Designing a nanobody against a Paludibacter DUF5689 protein

The target is a DUF5689 domain-containing protein from Paludibacter.

Target sequence: MKQKFVMGLMLLSVLLLSSCQKDTWRQGTLDYKFTPTTSRTGYFEERQVAYPEDISITGYANQINDFSFLGSVVEVTGDLVAGDVIRGLVIDIDGLEPYTFSNIPVYKNGEVITIADSRNNVAFYNFMMNAFNHMRNTGKQDIIVSAYLQDRYGYAVPGARVEVNIYNDLDVNVND

Starting nanobody, numbered sequentially rather than by an antibody scheme: EVQLVESGGGLVQAGGSLRLSCVASGISDPTPYRAWYRQPPGNERDWVATIIGDRIKYADSVKGRFTVSRDNAKNTLYLQMNSLEPEDTATYYCWDAEYLIWGQGTLVTVSS

The predicted pose of the binder on its target:
Amino acid sequence: MKQKFVMGLMLLSVLLLSSCQKDTWRQGTLDYKFTPTTSRTGYFEERQVAYPEDISITGYANQINDFSFLGSVVEVTGDLVAGDVIRGLVIDIDGLEPYTFSNIPVYKNGEVITIADSRNNVAFYNFMMNAFNHMRNTGKQDIIVSAYLQDRYGYAVPGARVEVNIYNDLDVNVND
Amino acid sequence: EVQLVESGGGLVQAGGSLRLSCVASGISDPTPYRAWYRQPPGNERDWVATIIGDRIKYADSVKGRFTVSRDNAKNTLYLQMNSLEPEDTATYYCWDAEYLIWGQGTLVTVSS
Repeated sequence: MKQKFVMGLMLLSVLLLSSCQKDTWRQGTLDYKFTPTTSRTGYFEERQVAYPEDISITGYANQINDFSFLGSVVEVTGDLVAGDVIRGLVIDIDGLEPYTFSNIPVYKNGEVITIADSRNNVAFYNFMMNAFNHMRNTGKQDIIVSAYLQDRYGYAVPGARVEVNIYNDLDVNVND
Repeated sequence: EVQLVESGGGLVQAGGSLRLSCVASGISDPTPYRAWYRQPPGNERDWVATIIGDRIKYADSVKGRFTVSRDNAKNTLYLQMNSLEPEDTATYYCWDAEYLIWGQGTLVTVSS
């Protein structure tokens, strides 16, 4: 009778020590907010570099061990006027073939335009998945956004502040 | 009508050089994004190089051997290919991202 009880306590102690595993998967994000201003030719460009340490996670964690891509959305907005067109928009991530967009018409002053959503665009999903795989392998994500802004008459729109926002959802493996 | 026409392909021995041209017509303003692709016989199309404004980006397989340049007055994109190898044998295509158009291609054959 008592020997089985002592054996159970020793086994329970071993299980408690084994249960000190400390990695978990949590929701994380890595968002880019580009706010370039157009040149005299209507051109805009901005470069940013992100590292895995820039991934925002829910709760406290000691370190990020790994991450995987869940989804992404791209929005454009800013000093946009009805009749404007964003020409030749490119998302250029180091290590990848650049992702390109056809012309983006503006229909309302200052509107927010969703130009890509990985939930309904397989090519964009694959591009961003490959971008985060590359980031995992190289330790950084070096990204340039660029385009031209023209008005309804085809003239350059200089001095406009254009916002390009890329919202990325990740699954993140962390140590507590 | 917007068109891209590639030229300059041909037969060249390994170690040789070729210069490809891509002439755009029906475009009044320079477009911000133009690229070179290639399709080896029996294989899928591969990205070679891109010009984006003043930036030029190359695939790893061609870095140091291929050079992109352009002449805006002639609306022409160039691909200078040096130190050619048999693996560079392909039909080379020009691409414009704004109009989503391909040229007809120019065949490059690199013999041993």

All structures and outcomes here are computed predictions that have not been checked by experiment.

1. Adding P30K and R55M to the starting binder should make binding far weaker. Binder P30, in CDR1, has no stable contact, but R55, in CDR2, forms salt bridges with target E45 and D92, hydrogen-bonds to target Y43 and rests against target I144. The variant has no reliable predicted pose. Methionine cannot pair with those two acids, which makes R55M the likelier cause, although this step does not separate the replacements. The starting sequence remains the working design.

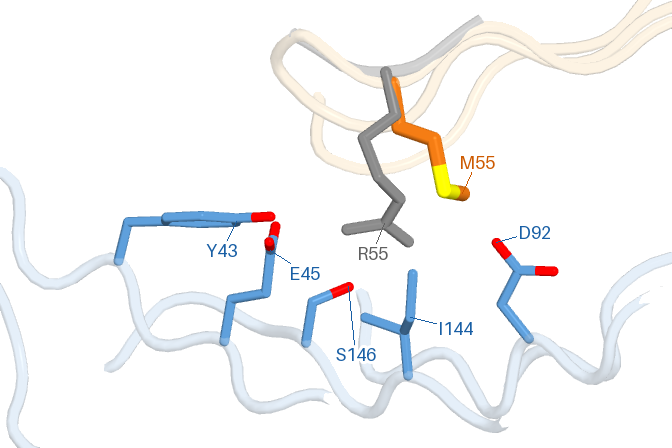
R55M near target Y43, E45 and D92, overlaid on the earlier pose, with the old side chain gray, the new one orange and target residues blue. Each close-up shows one of several predicted models, with close polar atoms joined by dashes; only those that persist from model to model count as bonds in the text.

2. Following E98I, predicted affinity increases relative to the working design. In CDR3, binder E98 lies against target R87 and forms a salt bridge with it. Isoleucine gives up the charge pair but keeps the packing, reaches target Y148 and makes a backbone hydrogen bond to R87. Covering the arginine stem and tyrosine ring with a nonpolar group is probably worth more than the salt bridge, even though binder Y37 and A97 lose their packing with target E97 and T100, respectively. E98I is carried forward.

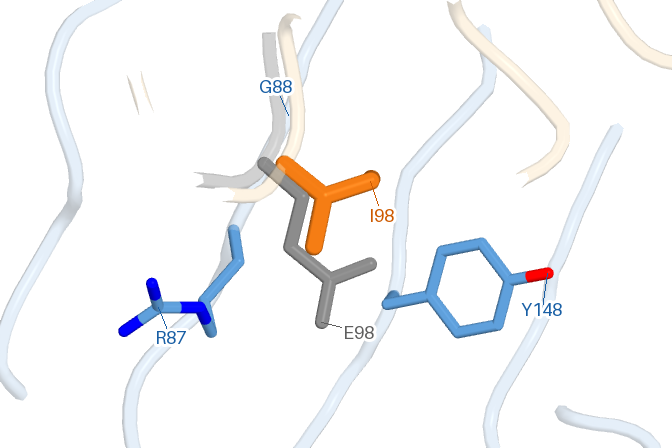
E98I beside target R87, G88 and Y148, with the old binder overlaid on the new pose.

3. Grafting I98H onto the working design is predicted to loosen its grip on the target greatly. Binder I98 sits against target R87 and Y148, whereas the histidine variant cannot be placed with confidence. A flat, polar ring is presumably a poor substitute for a branched hydrocarbon here, and it lacks the negative charge that lets glutamate pair with R87. I98 stays.

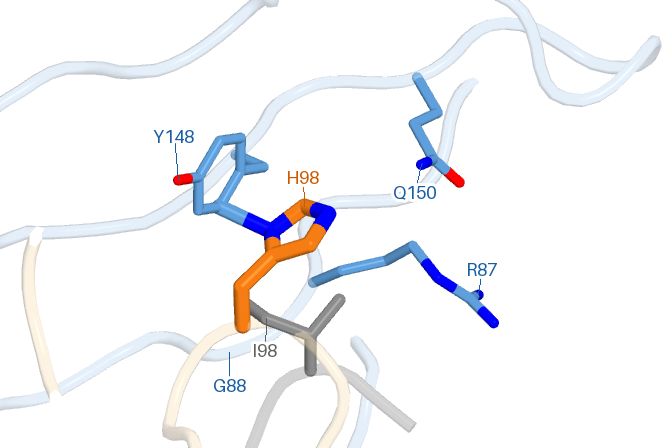
I98H with target R87, Y148 and Q150.

4. According to the structural model, P32I, I98R and Y99E together sharply decrease binding. In the working design, binder P32 and I98 both contact target Y148, I98 also meets target R87, and binder Y99 just grazes that arginine. No dependable pose emerges for the variant. A positive charge beside R87 is a plausible problem, but any of the three replacements could contribute, and none is kept.

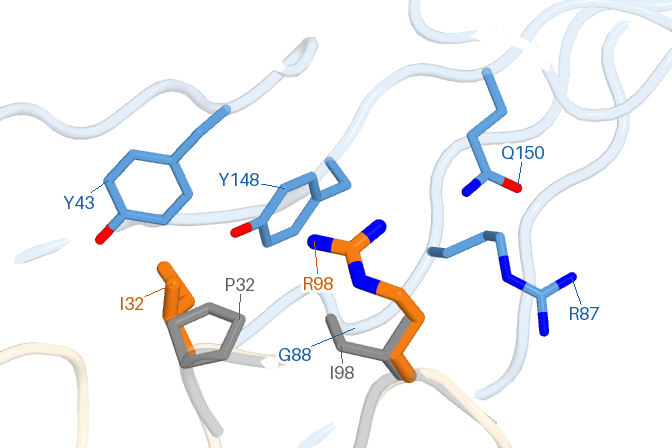
I98R and P32I near target R87 and Y148, overlaid on the earlier pose.

5. In the variant with D29Y and L100G, the binder's modelled hold on the target is stronger. Binder position 29, in CDR1, has no persistent contact before or after this step. In CDR3, L100 only brushes target F101, S102 and N103, and glycine drops even that. Elsewhere, binder R55 picks up hydrogen bonds to target Y43 and S146, while binder I98 loses its backbone bond to target R87. The local contacts do not explain the gain, which may be indirect. Both replacements join the working design.

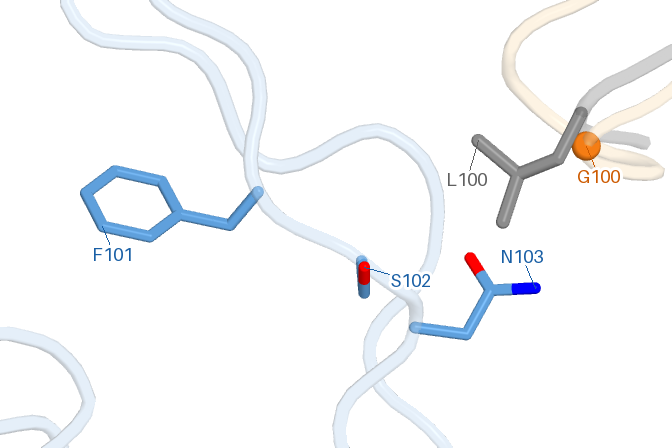
L100G next to target F101, S102 and N103.

6. Introducing P32H, K57H and I98Q should weaken binding considerably. Binder K57, in CDR2, forms a salt bridge with target D92, hydrogen-bonds to the backbone of target I93 and L96, and leans on target P98. In the variant the pose shifts, and H57 instead hydrogen-bonds to target D92 and the G95 backbone while touching D94. Binder residue 32 moves from target Y148 to Y43, Q98 keeps only target Y148, and binder Y33 leaves target G88 and T100 for D92 and P98. These new contacts apparently do not repay the lost ones, and the set is discarded.

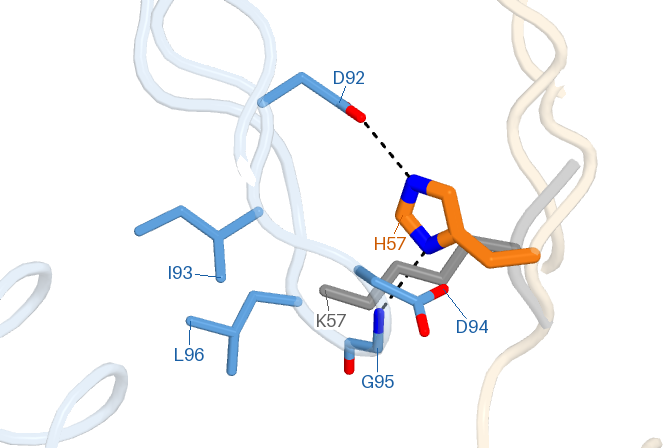
K57H beside target D92 through L96, with the old binder overlaid on the new pose.

7. With K57F and I98V, computed affinity falls far below that of the working design. Phenylalanine can supply neither the charge that binder K57 offers target D92 nor its hydrogen bonds to the target backbone. Valine, one carbon smaller than isoleucine, may also cover target R87 and Y148 less well. The variant has no trustworthy pose, the two effects cannot be separated, and both replacements are dropped.

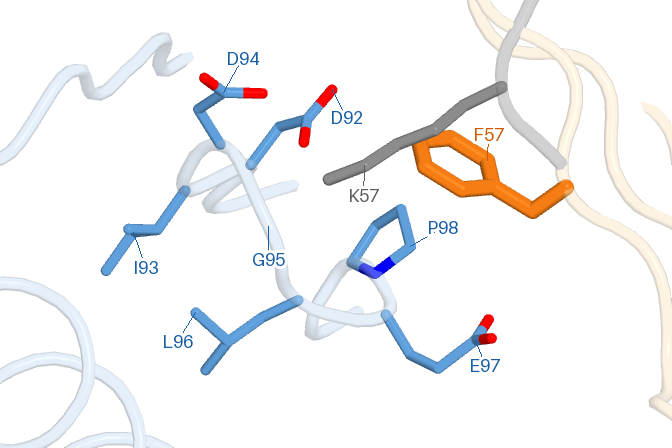
K57F with the target stretch from D92 to P98.

8. Putting K57L alone into the working design is expected to loosen its grip severely. The model finds no convincing bound arrangement. Leucine is nonpolar like the lysine stem, but lacks the ammonium group that engages target D92 and the I93 and L96 backbone. This suggests that packing near target P98 is not enough without the polar interactions. K57 is retained.

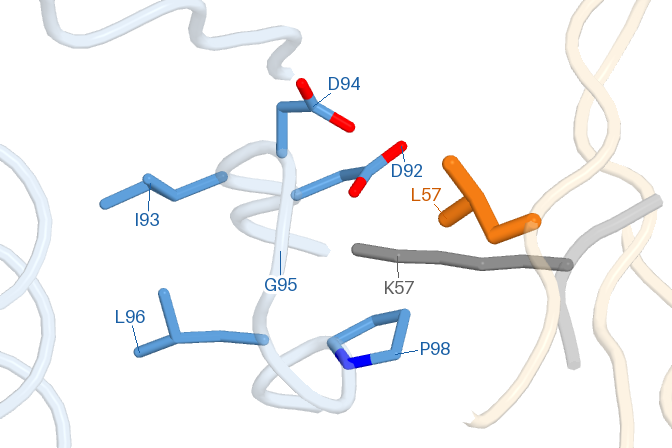
K57L near target D92, I93, L96 and P98.

9. In the model, T31I with Y33F leaves binding essentially unaffected. Both lie in CDR1. Binder T31 has no lasting contact, and I31 only skims target Y148. Binder F33 keeps the tyrosine's packing against target G88, V90 and T100 but loses its hydrogen bond to T100, so the ring seems to matter more than the hydroxyl. Binder I52 gains contact with target P98, while R55 loses its bonds to target Y43 and S146. With no net gain, the pair is not adopted.

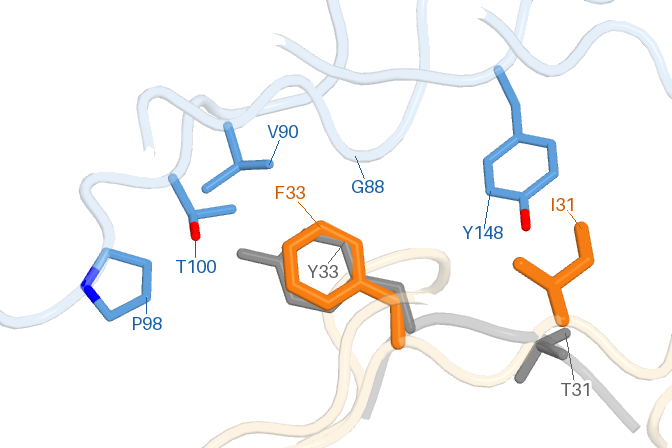
Y33F and T31I with target G88, V90, T100 and Y148.

10. In the variant carrying P32I, K57I and I98H, the predicted hold is much weaker. These replacements alter both binder residues that lie against target Y148 and remove the lysine that pairs with target D92, and no clear pose results. I98H is already damaging alone in step 3, and K57I resembles the leucine of step 8, so little can be concluded about P32I. The working design is unchanged.

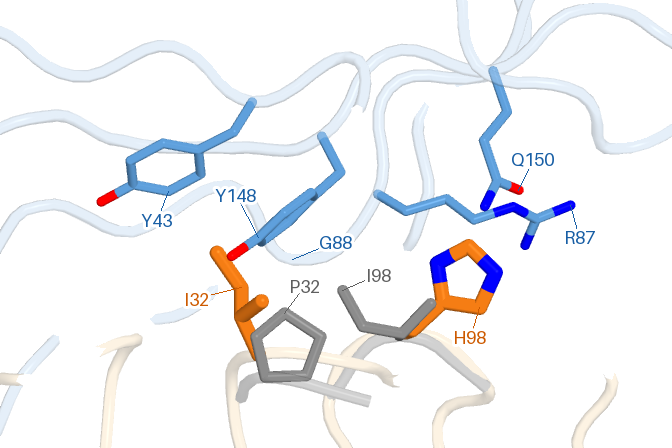
I98H and P32I around target R87 and Y148, overlaid on the earlier pose.

11. Adding G53Y to the binder should make binding much weaker. Binder G53, in CDR2, has no consistent contact with the target, and the variant cannot be positioned reliably, so the contacts do not explain the loss. Exchanging glycine for a large ring can change both a loop's shape and the room it needs, and either might matter in this sequence background. The replacement is not kept at this step.

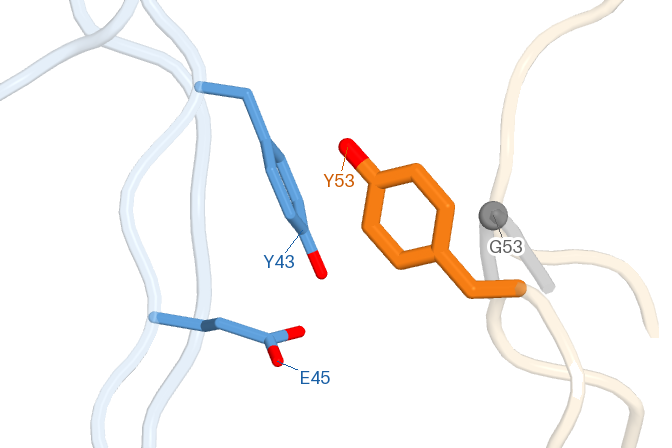
G53Y near target Y43 and E45.

12. Following R55N and K57W, predicted affinity decreases steeply. Binder R55 and K57 both pair with target D92, and R55 also reaches target E45. Asparagine is short and neutral, while tryptophan is bulky and uncharged, so this acidic patch loses both of its positive partners. That probably accounts for the lack of a credible pose, though the share of each replacement is unknown. Neither is carried forward.

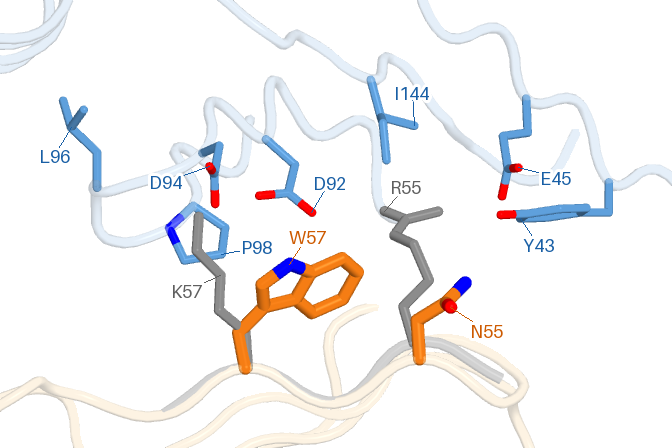
K57W and R55N near target E45, D92 and L96, overlaid on the earlier pose.

13. Grafting T50Y, I52H and I98W onto the working design greatly loosens its modelled grip. In CDR2, binder T50 lightly touches target P98 and I52 rests on target V90, while binder I98 meets target R87 and Y148. All three become rings, and the model cannot settle on a pose. Crowding, or added polarity against V90, could be responsible, but no single replacement can be blamed. All three are set aside.

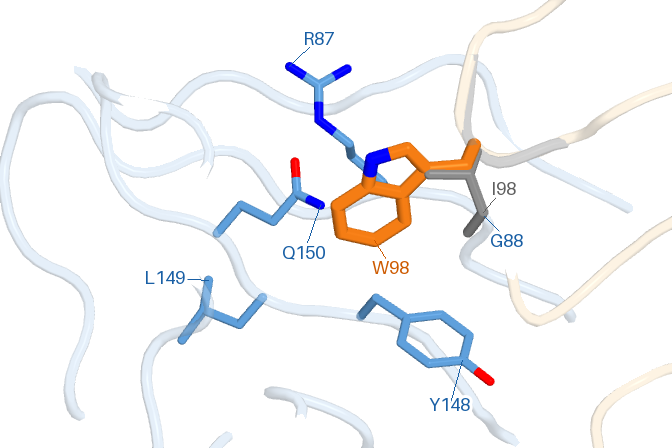
I98W with target R87, Y148 and Q150, overlaid on the earlier pose.

14. According to the model, K57T strongly decreases binding. Threonine can form hydrogen bonds, but it is uncharged and probably too short to span target D92 and the I93 and L96 backbone as binder K57 does. Its placement on the target is unresolved. Read alongside step 8, this suggests that the position needs charge and reach, so the lysine stays.

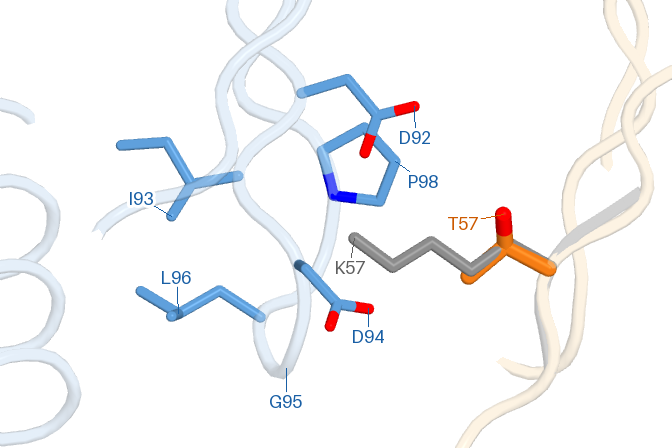
K57T beside target D92, I93 and L96, overlaid on the earlier pose.

15. In the I98R variant, the binder's hold is expected to be far weaker. The nonpolar side chain lying against target R87 and Y148 becomes a long, positive one, and no well-defined complex is predicted. Repulsion from R87 is a reasonable inference. This replacement alone could also account for step 4, without clearing the other two made there. The working design keeps I98.

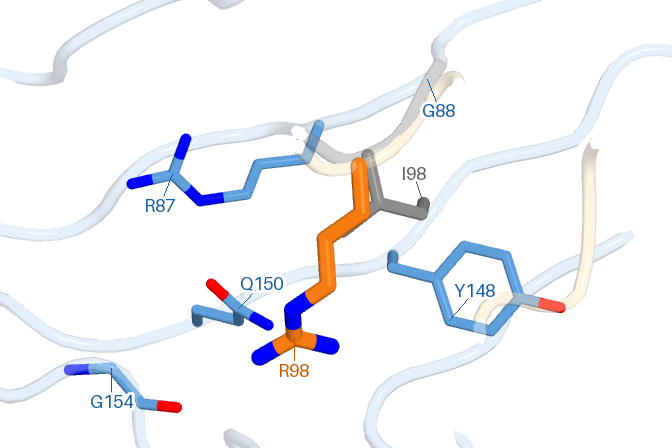
I98R near target R87, Y148 and Q150, overlaid on the earlier pose.

16. Combining P32G, T50L and I98L should make binding far weaker. Glycine removes the rigid binder proline that contacts target Y148, L50 adds bulk near target P98, and L98 moves the side-chain branch point next to target R87 and Y148. The resulting pose is too uncertain to interpret. Shape may matter as well as hydrophobicity at binder position 98, but this combination cannot establish that, and it is rejected.

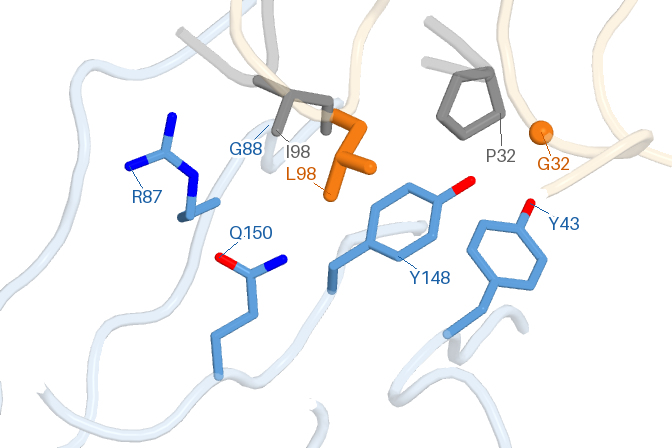
I98L and P32G with target Y43, R87 and Y148.

17. With Y33F, G53Y and A97V, computed affinity rises above that of the working design. Binder F33 keeps target G88 and V90, gives up T100, and adds Y43 and A147. Binder Y53 also lies against target Y43. In CDR3, where A97 makes only glancing contacts, V97 fits against target G88 and T100 and forms a backbone hydrogen bond to target S102. Binder I52 gains packing with target D92 and P98, while P32 loses target Y148 and R55 loses its bonds to target Y43 and S146. G53Y is harmful alone in step 11, and Y33F is part of a neutral pair in step 9, so the replacements seem to depend on one another. Perhaps valine takes over at T100 as the two rings gather around Y43, but no variant isolates A97V. All three are carried forward.

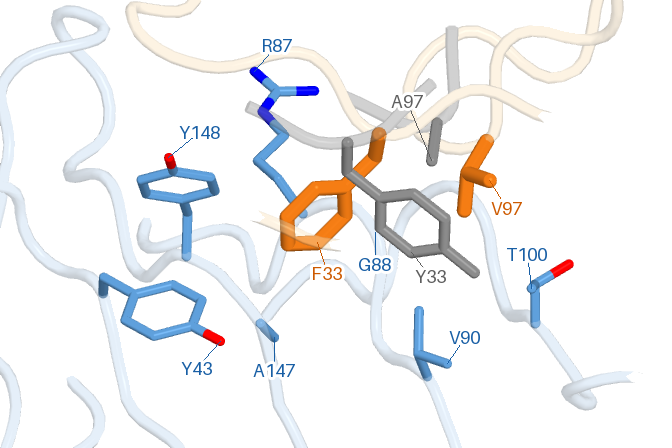
Y33F and A97V among target Y43, G88, V90, T100 and A147.

18. Placing R55M on the working design is predicted to loosen its grip drastically. Binder R55 still forms salt bridges with target E45 and D92 and contacts target I144, and the methionine variant has no reliable pose. Methionine could offer similar nonpolar packing, so the missing charge is the likely cause. This isolates the replacement suspected in step 1, here in a different background. R55 is kept.

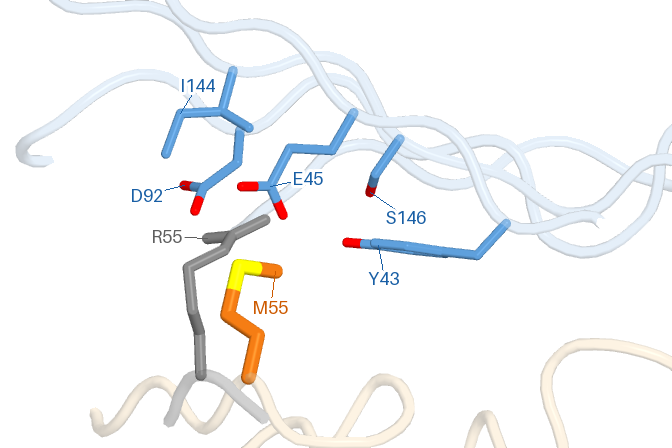
R55M with target E45, D92 and I144.

The best design overall comes from step 17 and carries D29Y, Y33F, G53Y, A97V, E98I and L100G. It is predicted to bind far better than the start, with a confidently modelled interface. In that complex, binder Y29 packs against and hydrogen-bonds to target Q150, binder P30 meets target Y148, and binder I98 contacts target R87 and makes a backbone hydrogen bond to target N103.

Final sequence: EVQLVESGGGLVQAGGSLRLSCVASGISYPTPFRAWYRQPPGNERDWVATIIYDRIKYADSVKGRFTVSRDNAKNTLYLQMNSLEPEDTATYYCWDVIYGIWGQGTLVTVSS

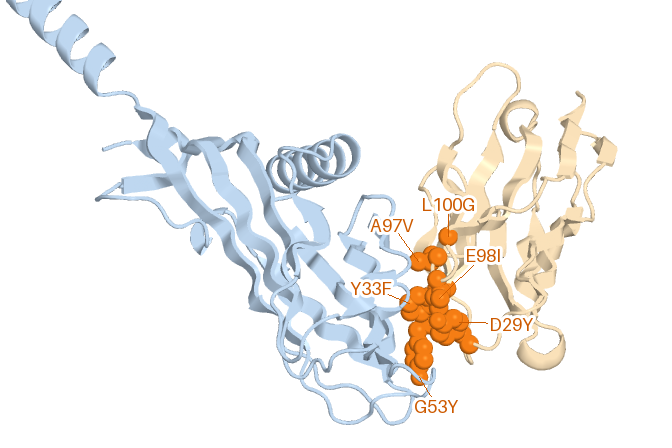
The whole final complex, with the target pale blue, the binder pale orange and side chains that differ from the start as orange spheres.

For this target, the predictions favor two long, positive side chains in the binder's CDR2: R55 for target E45 and D92, and K57 for D92 and the neighboring backbone. Every variant that replaces either is predicted to bind far more weakly. Around them, binder I52 covers target V90 and P98, T50 also meets P98, and framework Y37 and W47 engage target E97.

On the rest of the surface, the predictions favor nonpolar packing. That means an aromatic ring at binder position 33 over target G88 and V90, and isoleucine at binder position 98 against target R87, where histidine and arginine should be avoided. Binder F33, Y53 and V97 are supported as a set, as are Y29 and G100, so keep each group together and avoid introducing Y53 by itself.